The target is an acetyltransferase (GNAT) domain-containing protein from Actinomycetes.

Target sequence: MIAGEFTLSTIILGAFRSATLGYWIDVGYTRRGLATRGVQQVCQAARDEMGLHRVEASTIVANAASQGVLRKSGFEQIGTAPRYLHVGGEWQDCHLFQRILHDEALPGL

Starting minibinder sequence: QKLKLNNKNTQLVIYLIPAKDKGEAAAIAAAIAAEYGEELEGIKEEDDDDDEKLYFVKYIKKEN

Co-folded model of the target and the binder:
């Protein structure tokens, strides 16, 4: 029924104006450009509807597909965090990514 | 600058939904909204080269 999900969570306003992206796509729907399109729609909503400055995401170092989706969606790698996330019974190293949605100055700051 | 606590519990969610037409996608979207208590914000058809129609369905999800 649901073939994928794209979520913005940990939404923090004020001076940070950021959110965290997570997504998954059913294996039957991969390699069709749908992940990139879904991530782009979430980022557009983050900028235009929620007023966010930045979206961040992390992906396990071995996950080249997710890294590719993030880069195609305008994310840039900002670092690598050792033992960042517990997956598959281990603390996995992750590449950290962000996308700056806009740089307009905040009112009253 | 202090954020309101309930704003930290808000999520934006987009589901990818295969359906035969927009009417079926809308029915599935309404069922999701009713079951999970999420606010439906919109439905966008994704034109794909395959015969299967796909819809991006956007919600605002609030946690207590």
């Amino acid at each position: 029924m649901i073939a994928g999900e794209f979520t913005l969570s940990t939404i923090i306003l004020g001076a940070f104006r950021s959110a965290t992206l997570g997504y998954w796509i059913d294996v039957g729907y991969t390699r069709r450009g749908l992940a990139t399109r879904g991530v782009q729609q979430v980022c557009q909503a983050a900028r235009d509807e929620m007023g966010l400055h930045r979206v961040e995401a992390s992906t396990i170092v071995a996950n080249a597909a997710s890294q590719g989706v993030l880069r195609k969606s305008g994310f840039e790698q900002i670092g690598t965090a050792p033992r960042y996330l517990h997956v598959g019974g281990e603390w996995q190293d992750c590449h950290l990514f962000q996308r700056i949605l806009h740089d307009e100055a905040l009112p009253g700051l | 600058q202090k954020l309101k606590l309930n704003n930290k519990n808000t999520q934006l969610v987009i589901y990818l939904i295969p359906a035969k037409d927009k009417g079926e996608a809308a029915a599935i979207a309404a069922a999701i909204a009713a079951e999970y208590g999420e606010e439906l914000e919109g439905i966008k058809e994704e034109d794909d080269d395959d015969d299967e129609k796909l819809y991006f369905v956007k919600y605002i999800k609030k946690e207590n």

All structures and outcomes described here are computed predictions, not measurements.

The first round models the binder replacement D47E, which appears to leave binding about the same. The binder's loop aspartate only grazes target R37, while the longer glutamate forms salt bridges with target R32 and R37. Such exposed charge pairs may gain little over contact with water. The starting design stays.

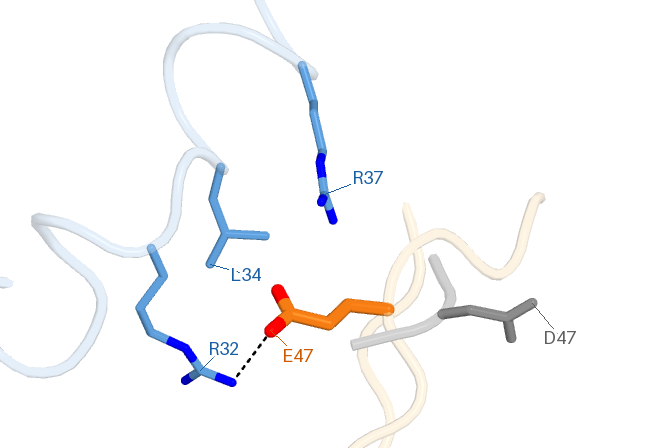
D47E beside target R32, L34 and R37, with the old side chain gray, the new one orange and target residues blue. The close-ups each come from a single predicted structure, whose polar contacts are dashed; the text follows the consensus of the predictions, so the two can differ.

With D48S, the binder's predicted affinity stays about where it was. Neither aspartate nor serine at this loop position keeps steady contact with the target, so removing the charge probably matters little. The replacement is not kept.

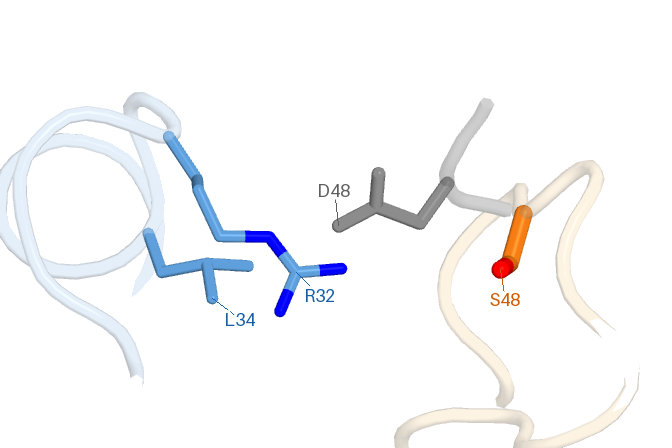
D48S with target R32 and L34.

The I14V variant's predicted affinity stays level with the best design so far. In the binder's first strand, valine preserves the backbone hydrogen bond to target F6 and the contacts with target F6 and V42. Being shorter, it no longer reaches target Q41, a contact that seems dispensable. Isoleucine remains.

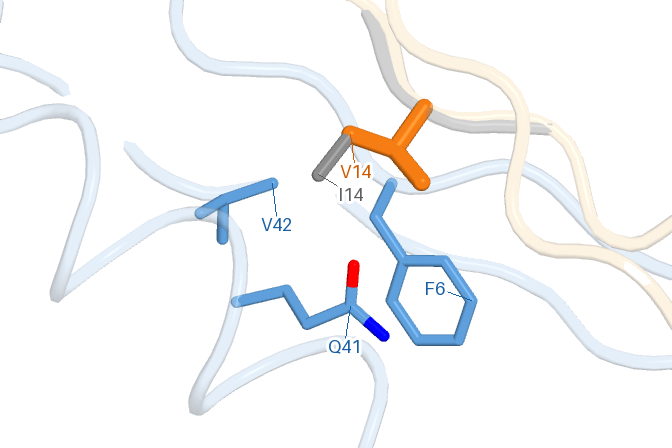
I14V with target F6, Q41 and V42.

The Y36R variant is a keeper, predicted to bind the target better. Tyrosine in the binder's helix has no lasting target contact, and arginine only brushes target I2, so the contacts do not explain the gain. This becomes the best design so far.

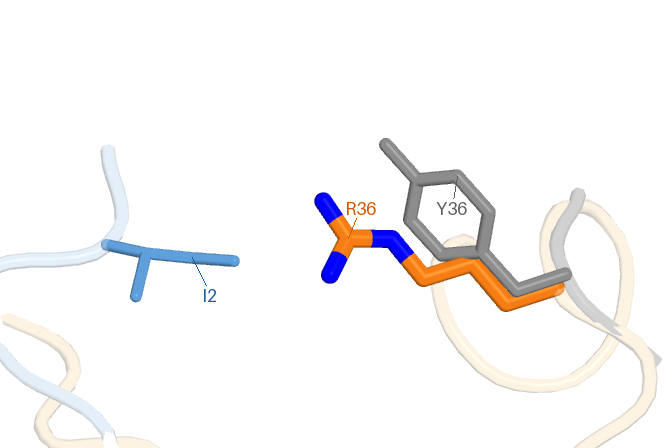
Y36R with target I2.

With E46D and D47E together, the binder is predicted to rank above the best design so far. In the binder's loop, the shortened D46 keeps its salt bridge to target R37, and E47 rests against that arginine where aspartate only grazed it. D47E alone made no difference earlier, so the paired side-chain lengths may matter, though E46D is untested alone. Both replacements are carried forward with Y36R.

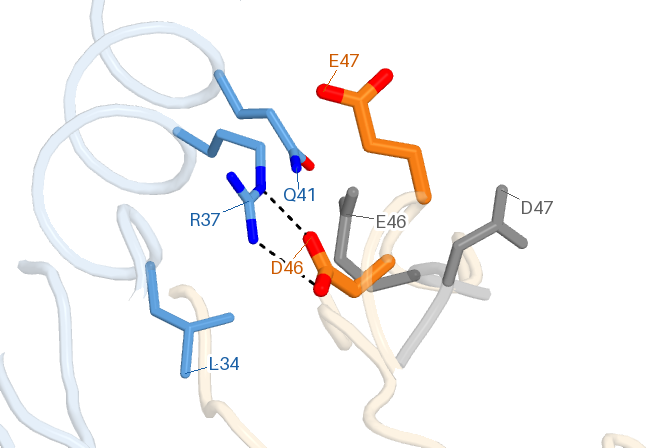
E46D and D47E with target L34, R37 and Q41.

Modeled next are Q11D and D51P, which appear to impair binding. Binder residue 11, in the first strand, still touches target S9, and the new loop proline skims target R32. Binder N6 gains contact with target L13, while binder P18 loses target Y29. The added charge or a stiffer loop could be responsible, and both replacements are dropped.

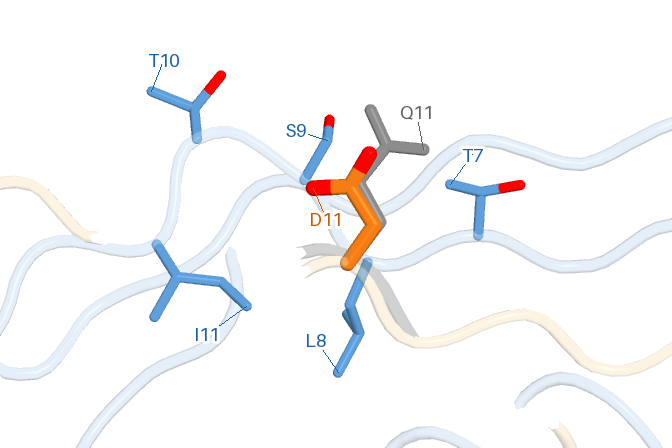
Q11D with target T7, L8, S9, T10 and I11.

With L12F and L54V, predicted affinity falls. In the binder's first strand, phenylalanine adds contacts with target V42 and A45, but the backbone hydrogen bond to target L8 disappears, and binder Q11 leaves target S9. Valine in the third strand still meets target Y29 and L34. The bulky ring may pry the paired strands apart, though the smaller valine could also contribute. Neither is kept.

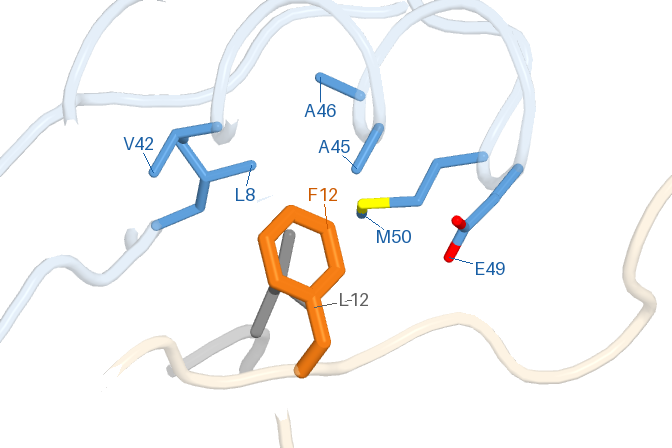
L12F with target L8, V42, A45 and M50.

The predicted affinity of the D48E and F56L variant sinks below the best design so far. Binder F56, in the third strand, lies against target F6, R37, G38 and Q41, whereas leucine reaches only Q41. The loop glutamate makes fuller contact with target R37. Since the binder tolerated serine at 48, losing the broad aromatic ring is the likelier cause, though it is not isolated. The pair is discarded.

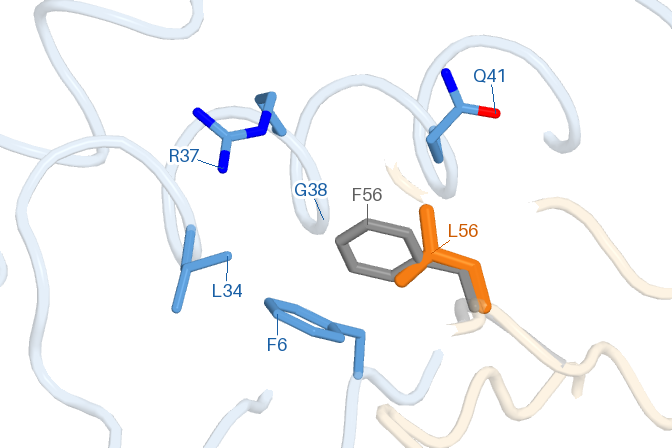
F56L with target F6, R37, G38 and Q41.

The L16W variant is one to drop, predicted to bind far worse. Leucine in the binder's first strand fits against target A3, G4 and L34. Tryptophan retains the backbone pairing, reaches target F6 and R37, and hydrogen bonds to the backbone of target L34. However, binder F56 loses those same F6 and R37 contacts, and binder I14 loses target Q41. The large ring seems to gain its contacts by crowding out its neighbors.

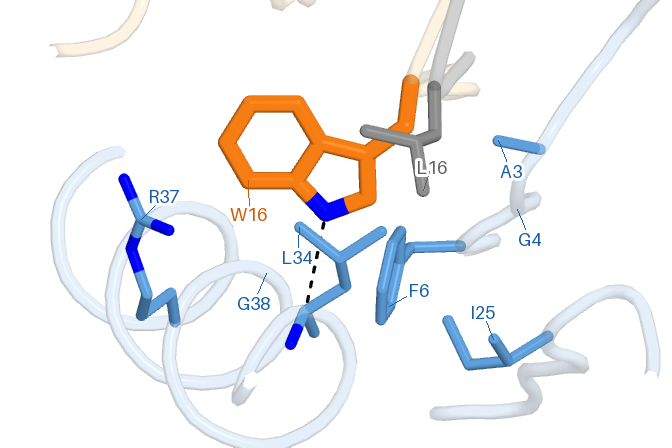
L16W with target A3, G4, F6, L34 and R37.

With Q11M and E52R, the binder is expected to rank alongside the best design so far. Methionine touches target S9 as glutamine did. The loop arginine stays against target Y29 but trades the hydrogen bond to it for bonds with target G28 and R31, and binder D46 gains a salt bridge to target R31. These exchanges bring no evident net benefit, and neither replacement is adopted.

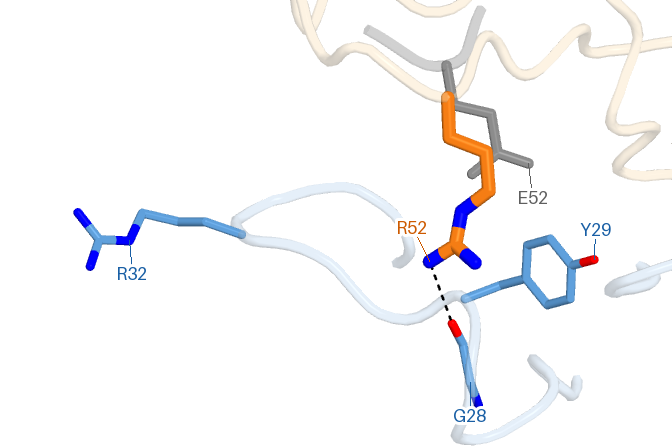
E52R with target G28, Y29 and R32.

This round models P18F with K44S, and the pair appears to impair binding severely. Phenylalanine in the binder's first strand keeps proline's contacts with target A3 and Y29 and adds a backbone hydrogen bond to target M1. Yet binder E52 loses target Y29, and binder F56 loses target F6. Second-strand residue 44 only grazes target Q41 either way, so suspicion falls on the ring unsettling nearby packing, without proof. Both are dropped.

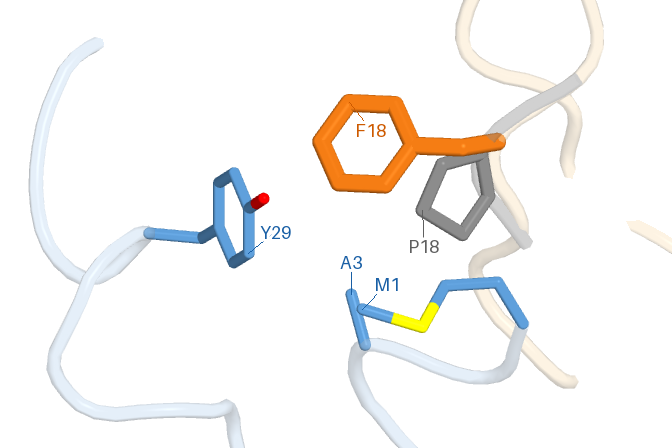
P18F with target M1, A3 and Y29.

With P18H and L54Q, computed affinity falls. Histidine keeps target Y29 but loses target A3, and binder E52 again parts from Y29. Glutamine still meets target Y29 and L34, but its polar amide may suit that greasy surface less well than leucine. Either replacement could be at fault, and neither is kept.

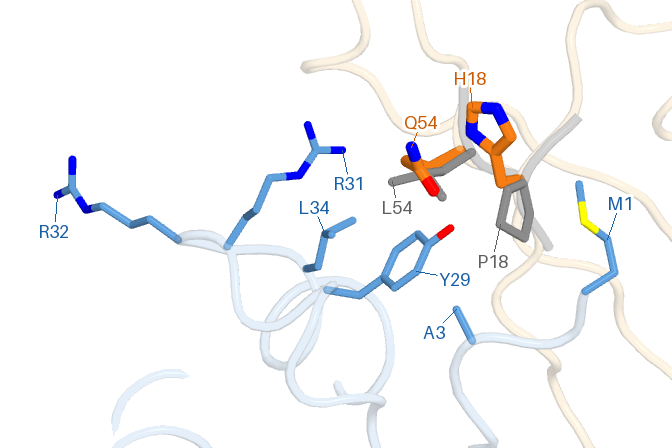
P18H and L54Q with target M1, A3, Y29 and L34.

The K2R variant's modeled affinity stays level with the best design so far. Lysine near the binder's N-terminus has no steady partner, and arginine only skims target E49, M50 and G51, probably too lightly to matter. Binder E47 also gains a salt bridge to target R37, again without evident benefit. Lysine stays.

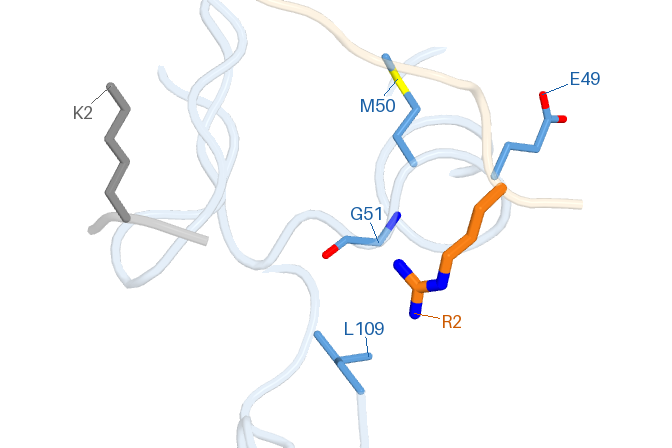
K2R with target E49, M50 and G51, the old binder overlaid on the new pose.

The L3I variant brings no predicted gain and no loss. Leucine in this binder loop makes no lasting target contact, while isoleucine lies against target E49 and M50 and forms a backbone hydrogen bond with E49. The cost of ordering a loose chain end may offset these contacts. The replacement is not carried forward.

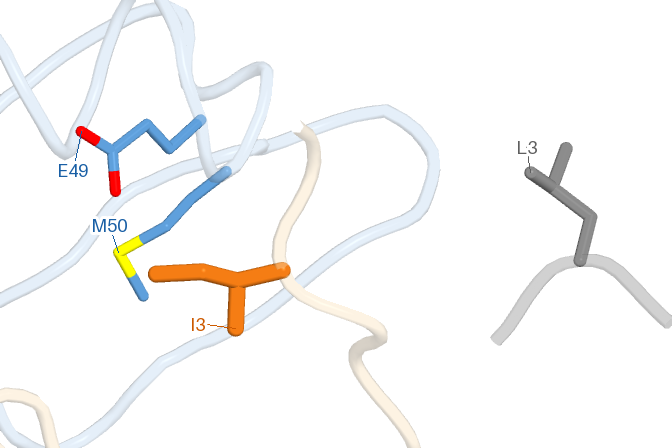
L3I with target E49 and M50, the old binder overlaid on the new pose.

With L12G, the binder is predicted to rank far below the best design so far. The backbone hydrogen bond to target L8 survives, but the side-chain contacts with target L8 and M50 vanish. Glycine probably leaves a hydrophobic gap and loosens the strand. Binder E41 also ends up near the like-charged target E49. New contacts, including a salt bridge from binder R36 to target E5, do not compensate, so leucine stays.

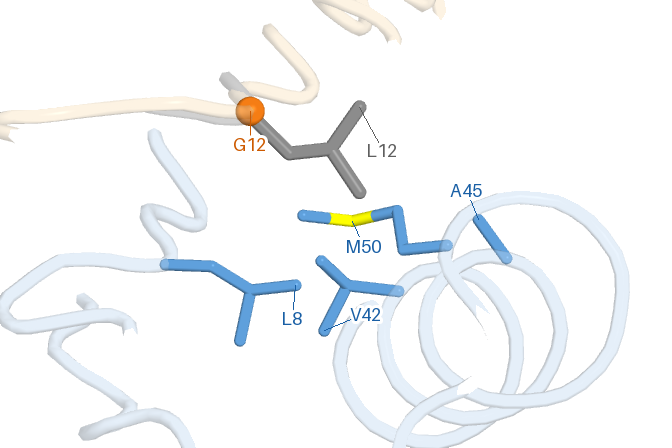
L12G with target L8, V42, A45 and M50.

Modeled here is E52Q, which appears to leave binding essentially unaffected. The binder's loop glutamate touches and hydrogen bonds to target Y29, while glutamine has no steady target contact. That interaction therefore seems dispensable, and its loss probably does not explain the setbacks involving binder P18. Glutamate is retained.

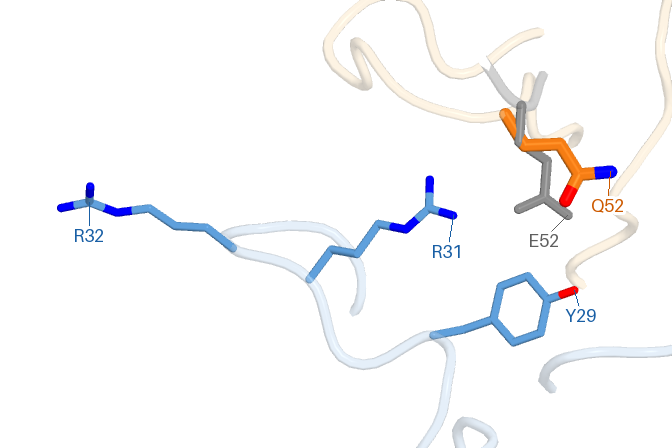
E52Q with target Y29, R31 and R32.

With P18W and E52L, predicted affinity falls sharply. Tryptophan gains a backbone hydrogen bond to target M1 but gives up target A3 and Y29. Leucine also loses target Y29, and binder F56 loses target F6. Because E52Q was tolerated, replacing the compact proline is the likelier cause, although leucine may carry its own cost. Both are rejected.

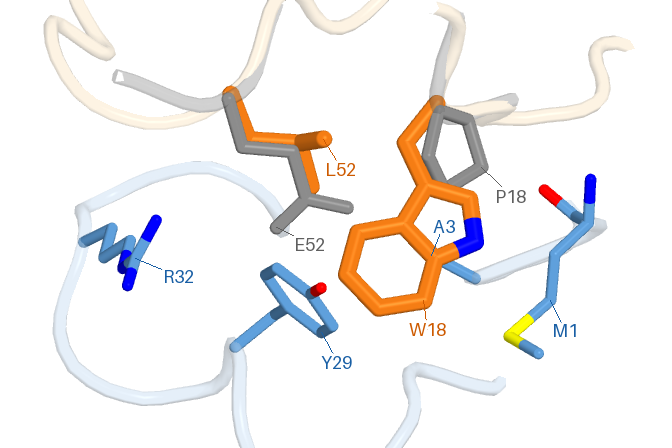
P18W and E52L with target M1, A3, Y29 and R32.

The best design overall carries Y36R, E46D and D47E. It is predicted to bind better than the starting design, and its interface is modeled with confidence.

Final sequence: QKLKLNNKNTQLVIYLIPAKDKGEAAAIAAAIAAERGEELEGIKEDEDDDDEKLYFVKYIKKEN

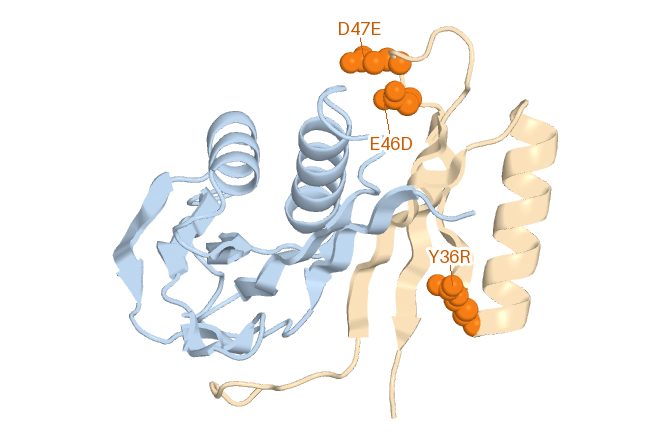
The final complex, with the target pale blue, the binder pale orange and the Y36R, E46D and D47E side chains as orange spheres.

For this target, the predictions favor a binder strand whose backbone pairs with target A3, G4, F6 and L8, carrying hydrophobic side chains of moderate size. On the binder, that means leucine at 12, isoleucine or valine at 14, leucine at 16 and compact proline at 18. Alongside, binder L54 covers target Y29 and L34, and aromatic binder F56 spans target F6 and the neighboring helix. The preferences at 18, 54 and 56 are inferred from paired replacements only.

Around this core, the predictions favor arginine at binder position 36 and the acidic binder pair D46 and E47 facing target R37. Extra contacts from the binder's N-terminus or position 52 offer little. They disfavor removing the side chain at binder position 12, and every variant that puts a ring larger than the original side chain at 12, 16 or 18 is predicted to bind worse, even when it makes new contacts.